Student: What surface does this nanobody cover?

Tutor: A patch of helix, loop and strand on a toxin from Acidobacteriota, mixing hydrophobic and charged side chains. The structures and changes in binding we discuss are all predicted, not measured.

Student: Here are the sequences, numbered sequentially rather than by an antibody scheme.

Target: MRTIKVAATATEDLQEIWAYVAQHDTQAANKLIKEITGKFALLRDFPQTGREQYKLLVNLRSFAVKDYLIFYQPFADRIEILRVLHGSRDIESIFDSFLDSL

Starting nanobody: EVQLVESGGGLVQAGESLRLSCAASGSIDKIEVTGWYRQPPGKQREGVAAIENDGKKFYAESVKGRFAISKANAKNTVYLQMNSLRPEDTAVYYCKVLIEDPAYWGQGTQVTVSS

Co-folded model of the target and the binder:
């Protein structure tokens, strides 16, 4: 079975999402994070479920959970969760900055 | 402490259908996802289909349009309807449930599709 690798950037994204939602309701924030992270195992097991995002990065896929997008790369032995971003954000600009920081 | 009993496997000809059943018992209150996985001869186990408690469904690309997962909540049973079967669908099929702790697996049921 494949493993799941969560990049530090995705962990930071999840922390930011939690903080944003928790301003209004900490239980809702906890539930949202669990709902998002609960999809990681499904994406590991069904890696082609997400929409191809070739124009952003080769071998990148995205999967929607509520208003958020999970960005991941599937490999034969693992999936890598790279970012988790609100769908209203400027995804192209965020990925340009992300790739420049590599 | 979840027990899973798979059934419905067998030998069929290409183009025919089978329906697999996975009946769950025991401490089933916290099951979040139930899925079907298969291990073809000489290959690694792979995901086939999964269903979440809210009814959302997931399929491997190789089975989309041919297989359908469903659940009967009153029976604590998840079904895999396998239509238009092909020889490459030959595998041992396993049921798996995901709870927050480790997953639970069934014993497996053999599906053999001859040409």
């Amino acid at each position: 079975m494949r493993t799941i690798k969560v990049a530090a950037t995705a962990t930071e994204d999840l922390q930011e999402i939690w903080a944003y939602v928790a301003q209004h309701d900490t239980q809702a924030a906890n539930k949202l994070i669990k709902e998002i992270t609960g999809k990681f195992a499904l994406l590991r097991d069904f890696p082609q479920t997400g929409r191809e995002q070739y124009k952003l990065l080769v071998n990148l896929r995205s999967f929607a959970v509520k208003d958020y997008l999970i960005f991941y790369q599937p490999f034969a032995d693992r999936i890598e969760i790279l970012r988790v971003l609100h769908g209203s954000r400027d995804i192209e600009s965020i990925f340009d900055s992300f790739l420049d920081s590599l | 402490e979840v027990q899973l009993v798979e059934s419905g496997g067998g030998l069929v000809q290409a183009g025919e259908s089978l329906r697999l059943s996975c009946a769950a018992s025991g401490s089933i209150d916290k099951i979040e996802v139930t899925g079907w996985y298969r291990q073809p001869p000489g290959k690694q186990r792979e995901g086939v289909a999964a269903i979440e408690n809210d009814g959302k469904k997931f399929y491997a690309e190789s089975v989309k349009g041919r297989f359908a997962i469903s659940k009967a909540n009153a029976k604590n049973t998840v079904y895999l309807q396998m239509n238009s079967l092909r020889p490459e669908d030959t595998a041992v099929y396993y049921c798996k449930v995901l709870i927050e702790d480790p997953a639970y697996w069934g014993q497996g049921t053999q599906v053999t599709v001859s040409s």

What does A50Y+F58N do in the binder's CDR2?

Tutor: The modelled interface deteriorates sharply, with no reliable pose. Originally, A50 rests against the target's F46, and F58 against its L42, F46, T49 and F63. Tyrosine may crowd this patch, while polar asparagine would cover it poorly.

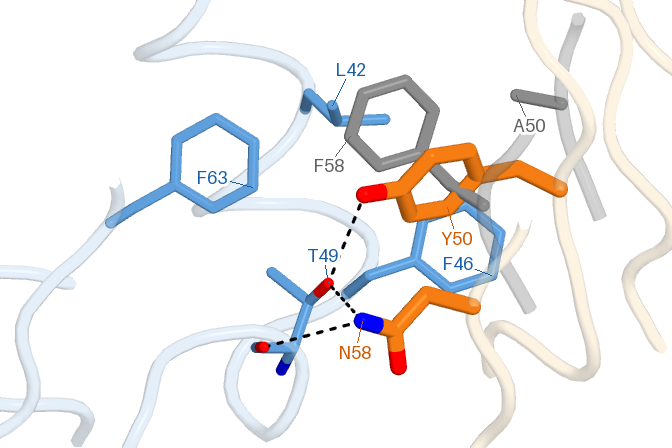
A50Y+F58N beside target L42, F46, T49 and F63, with old side chains gray, new ones orange and target residues blue. In every panel, a dashed line is a polar contact in that particular model; the text counts only contacts that most of the models share.

Student: And A50P+Y59W?

Tutor: It is strongly disfavored by the calculation, again without a dependable pose. Y59 only grazes the target's F46. Proline could distort the backbone, or tryptophan could be too bulky.

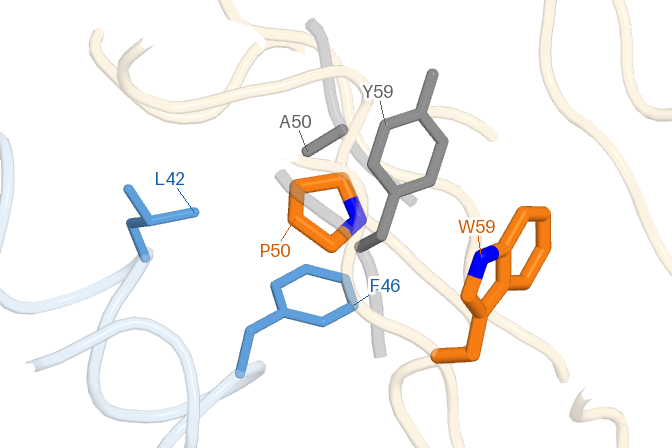
A50P+Y59W near target L42 and F46.

Student: What about Y59F with K96E in CDR3?

Tutor: Y59F+K96E comes out behind in the prediction. K96 lies near the target's like-charged R44, so glutamate looks attractive, but the target's acidic D45 is also nearby. The pose is too uncertain to explain the loss.

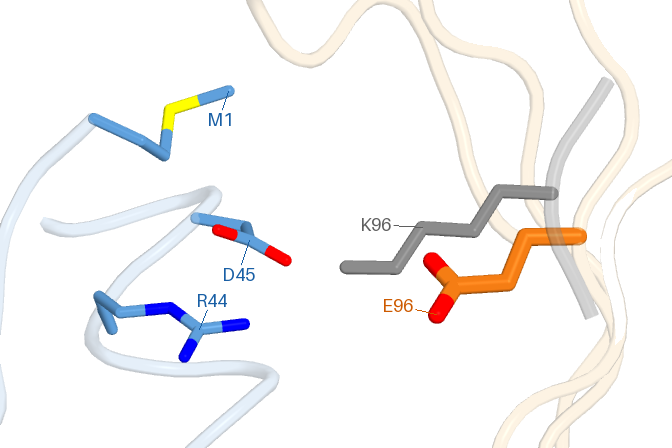
K96E near target M1, R44 and D45.

Student: How does K57L+F58Y fare?

Tutor: The modelled interface improves, making this the current lead. Y58 keeps the ring's contacts with target L42, F46, T49 and F63, while neither residue at 57 steadily touches the target. The contacts leave the gain unexplained.

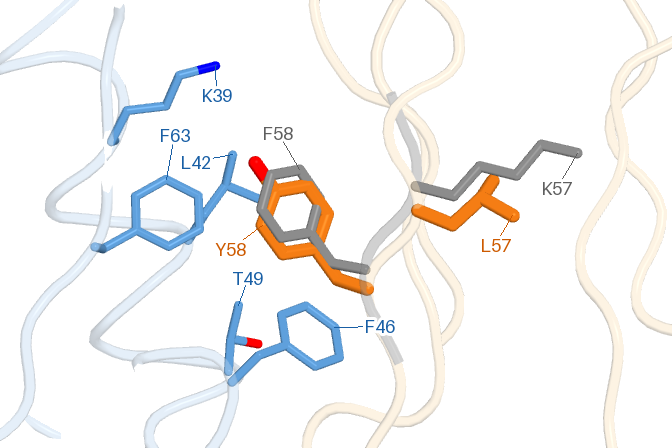
K57L+F58Y near target K39, L42, F46, T49 and F63.

Student: What if we add T34S+E100D, in CDR1 and CDR3?

Tutor: The calculation favors it, and both carry forward. The shorter D100 keeps the salt bridge to target K34 but loses the packing against it. Binder position 34 makes no steady contact either way. Framework Q44 gains a hydrogen bond to the backbone of target M1, which may help.

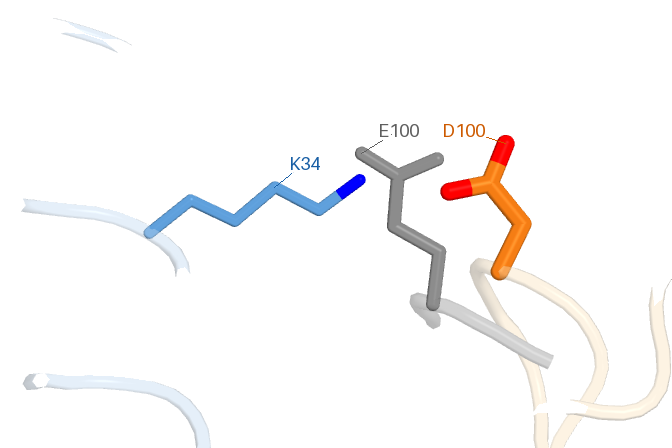
E100D beside target K34.

Student: And V33A+Y59K?

Tutor: This variant falls behind the current lead in the prediction. Alanine gives up V33's faint contact with target L42, while K59 still brushes target F46. Such small differences say little about the cause.

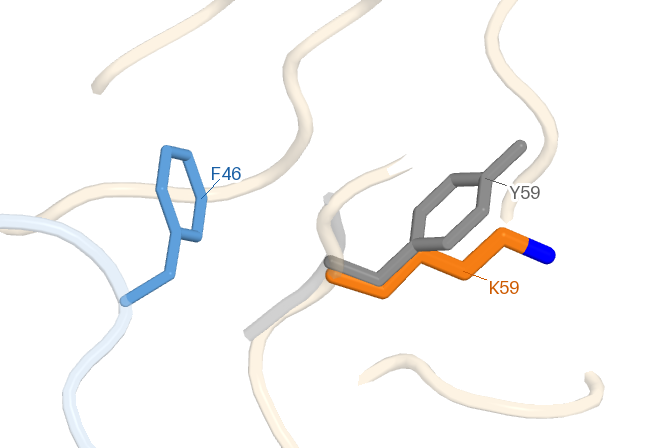
Y59K beside target F46.

Student: What happens with A50V+Y59H?

Tutor: The modelled interface deteriorates. Both positions still touch target F46, and binder R45 gains packing against target M1, but Y58 loses target F46 and E52 loses target L42. The branched valine may be nudging its neighbors away, though histidine could contribute.

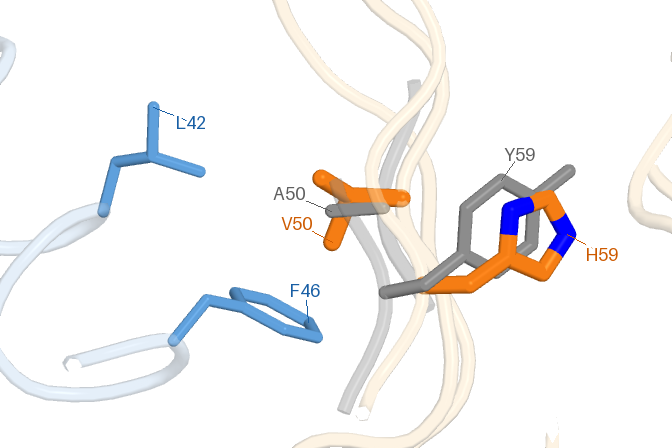
A50V+Y59H near target L42 and F46.

Student: How about Y58R+Y59M?

Tutor: It lands far behind in the prediction, with no trustworthy pose. Putting a charge where Y58 covers the target's largely hydrophobic patch seems the likelier problem, but Y59M is not tested separately.

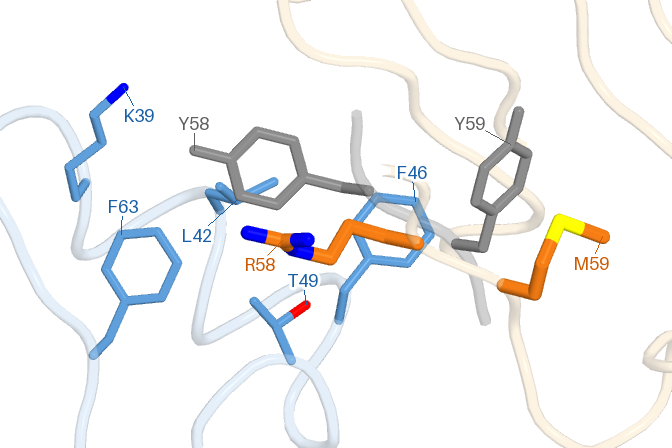
Y58R+Y59M near target K39, L42, F46, T49 and F63.

Student: And Y58F+D100S?

Tutor: The calculation disfavors it. F58 touches the same target residues as tyrosine, whereas neutral S100 loses the salt bridge to target K34. That suggests the acid is useful, although the missing tyrosine hydroxyl may also matter.

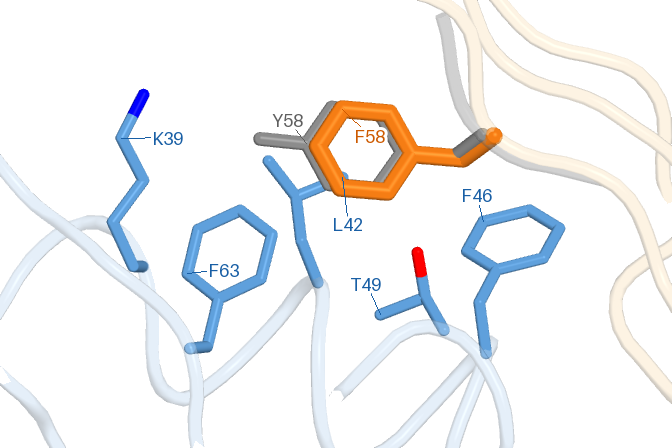
Y58F near target K39, L42, F46, T49 and F63.

Student: What does Y58L+Y59W give?

Tutor: A large deterioration of the modelled interface. L58 holds target F46 and T49 but loses L42 and F63, and W59 only skims target F46 and T49. Reduced coverage of the patch may contribute, and tryptophan at 59 also accompanied an earlier steep drop.

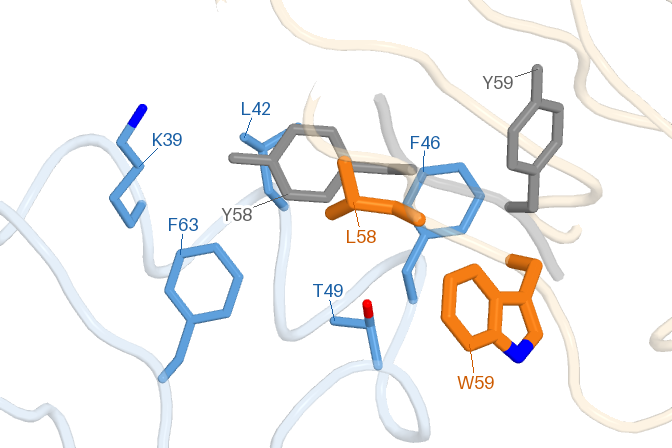
Y58L+Y59W near target K39, L42, F46, T49 and F63.

Student: What about E32K+E52D?

Tutor: It comes out behind in the prediction. D52 keeps the salt bridge to target K39 but stops packing on target L42, which V33 now does. K32 loses glutamate's light contact with target K34, plausibly because the lysines repel.

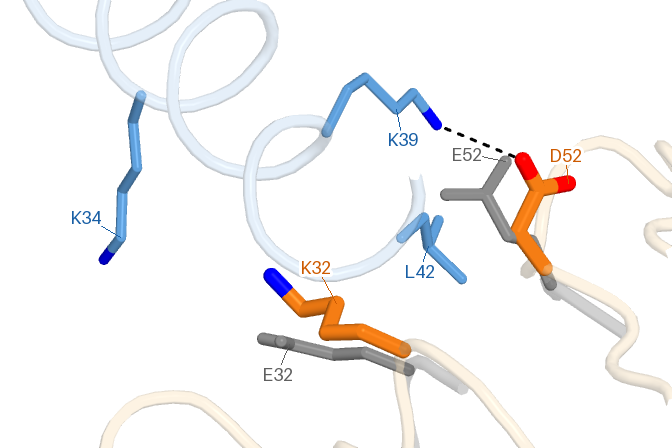
E32K+E52D near target K34, K39 and L42.

Student: And V33A+E52N?

Tutor: The calculation heavily disfavors it and settles on no pose. Uncharged asparagine cannot replace E52's salt bridge to target K39. V33A appeared earlier with a milder loss, so I suspect the missing charge.

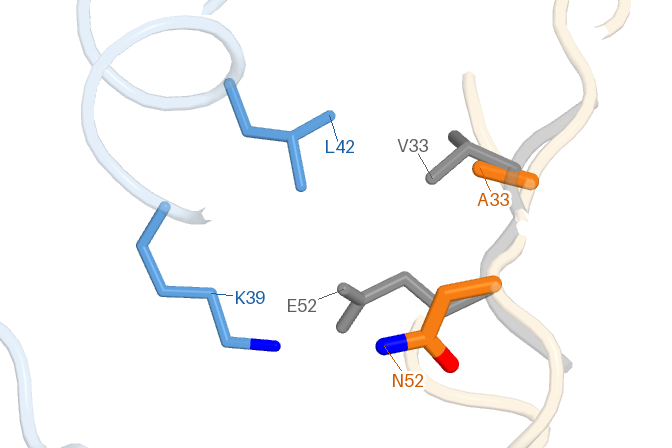
V33A+E52N laid onto the earlier design's pose, near target K39 and L42.

Student: How does K56R+Y58L compare?

Tutor: It is about level in the prediction, so the current lead stays. R56 packs on target F63, as K56 does, and adds a hydrogen bond to the backbone of target A64, but approaches the positive K39. L58 keeps target L42, F46 and T49 while losing F63. These effects may cancel, and leucine at 58 appears tolerable in this setting.

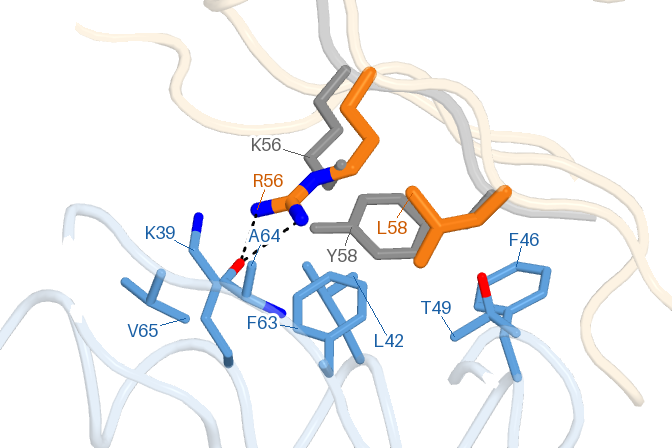
K56R+Y58L near target K39, L42, F46, T49, F63 and A64.

Student: What does V33S do alone?

Tutor: The modelled interface deteriorates. The smaller, polar serine loses valine's glancing contact with target L42, suggesting that even this touch helps here.

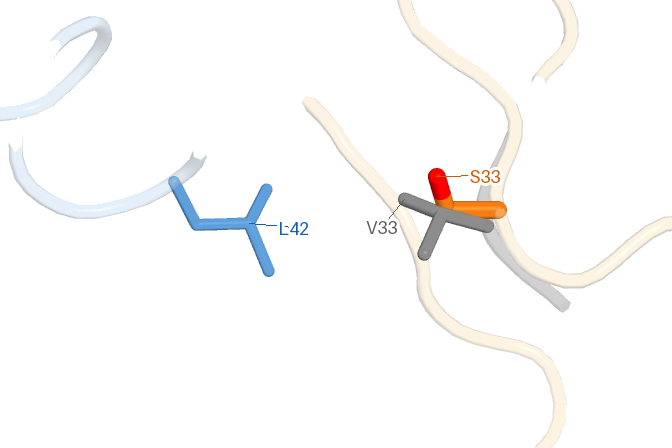
V33S beside target L42.

Student: And E52P+K96Y?

Tutor: In the prediction it trails by a wide margin, without a credible pose. Proline removes the acid facing target K39 and constrains CDR2, while tyrosine puts bulk near target R44. Either could be responsible.

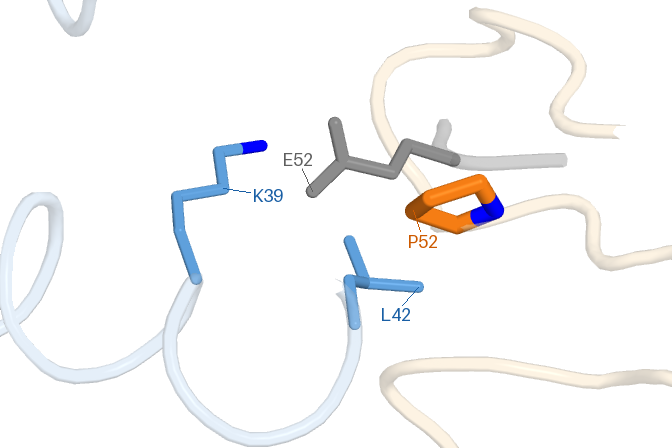
E52P near target K39 and L42.

Student: What about V33S+E52D+L98V?

Tutor: This comes out ahead in the prediction and becomes the current lead. D52 keeps its salt bridge to target K39 and gives up target L42, which S33 now packs against. Binder D54 gains a salt bridge to target K39, and E32 to target K34. Position 98 in CDR3 has no steady contact before or after. Since V33S alone is disfavored, the combination seems to matter, perhaps by letting the loops settle differently.

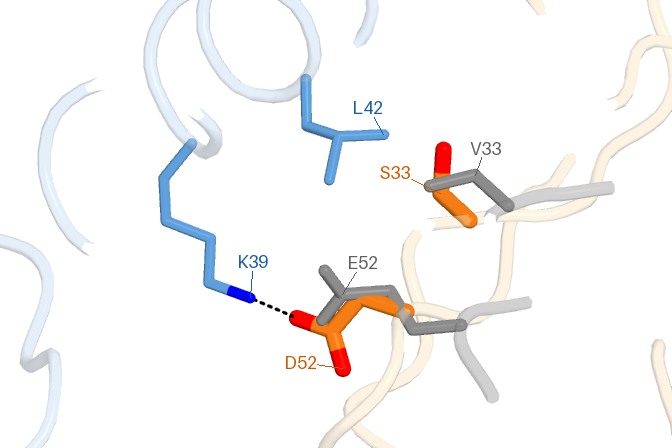
V33S+E52D near target K39 and L42.

Student: And K56F?

Tutor: The modelled interface improves, and the replacement is kept. Lysine packs on target F63, whereas phenylalanine reaches both F63 and T49. An uncharged ring probably suits this hydrophobic surface better.

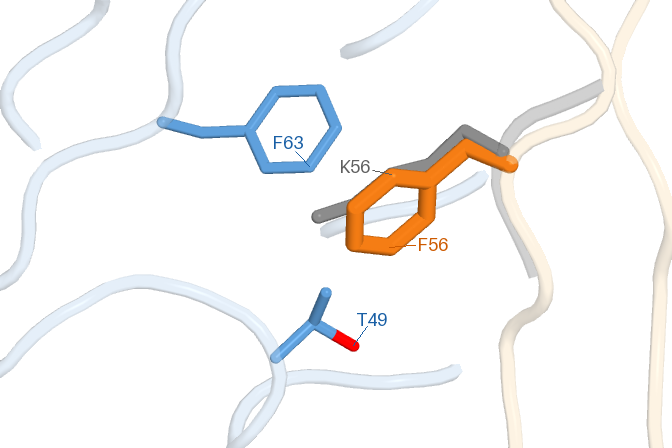
K56F beside target T49 and F63.

Student: Which design is best overall?

Tutor: This last one, V33S+T34S+E52D+K56F+K57L+F58Y+L98V+E100D, which the calculation favors greatly over the start, with a confidently modelled interface.

Final nanobody: EVQLVESGGGLVQAGESLRLSCAASGSIDKIESSGWYRQPPGKQREGVAAIDNDGFLYYAESVKGRFAISKANAKNTVYLQMNSLRPEDTAVYYCKVVIDDPAYWGQGTQVTVSS

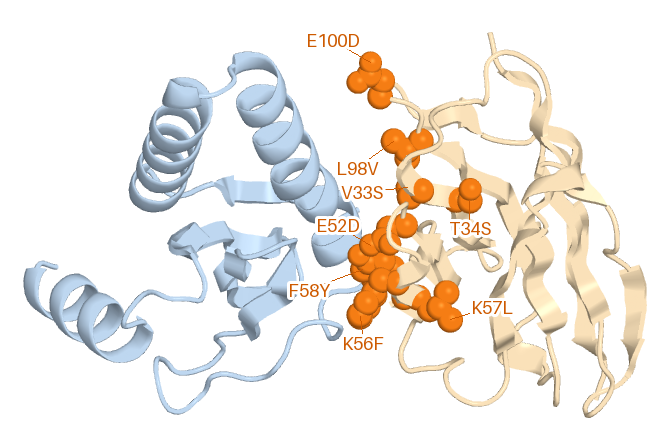
The final complex, with the target pale blue, the binder pale orange and side chains that differ from the start as orange spheres.

Student: So what does this target want from a binder?

Tutor: The predictions favor aromatic side chains at binder positions 56 and 58, covering target L42, F46, T49 and F63, with a small A50 against F46. They also favor acids at 52 and 54 facing target K39, which binder N53 hydrogen-bonds to as well. An acid at 100 may help, though its bridge to target K34 is not evident in the final model.

Around this core, binder S33 meets target L42, Y37 and K96 engage target D45, Q44 reaches target M1, and E61 rests on target Q48.

The calculation disfavors variants that enlarge A50, remove the charge at 52, put asparagine or arginine at 58, or replace Y59 or K96. Those replacements all come paired with others, so the warnings are tentative, and V33S shows that a replacement's predicted effect can depend on its partners.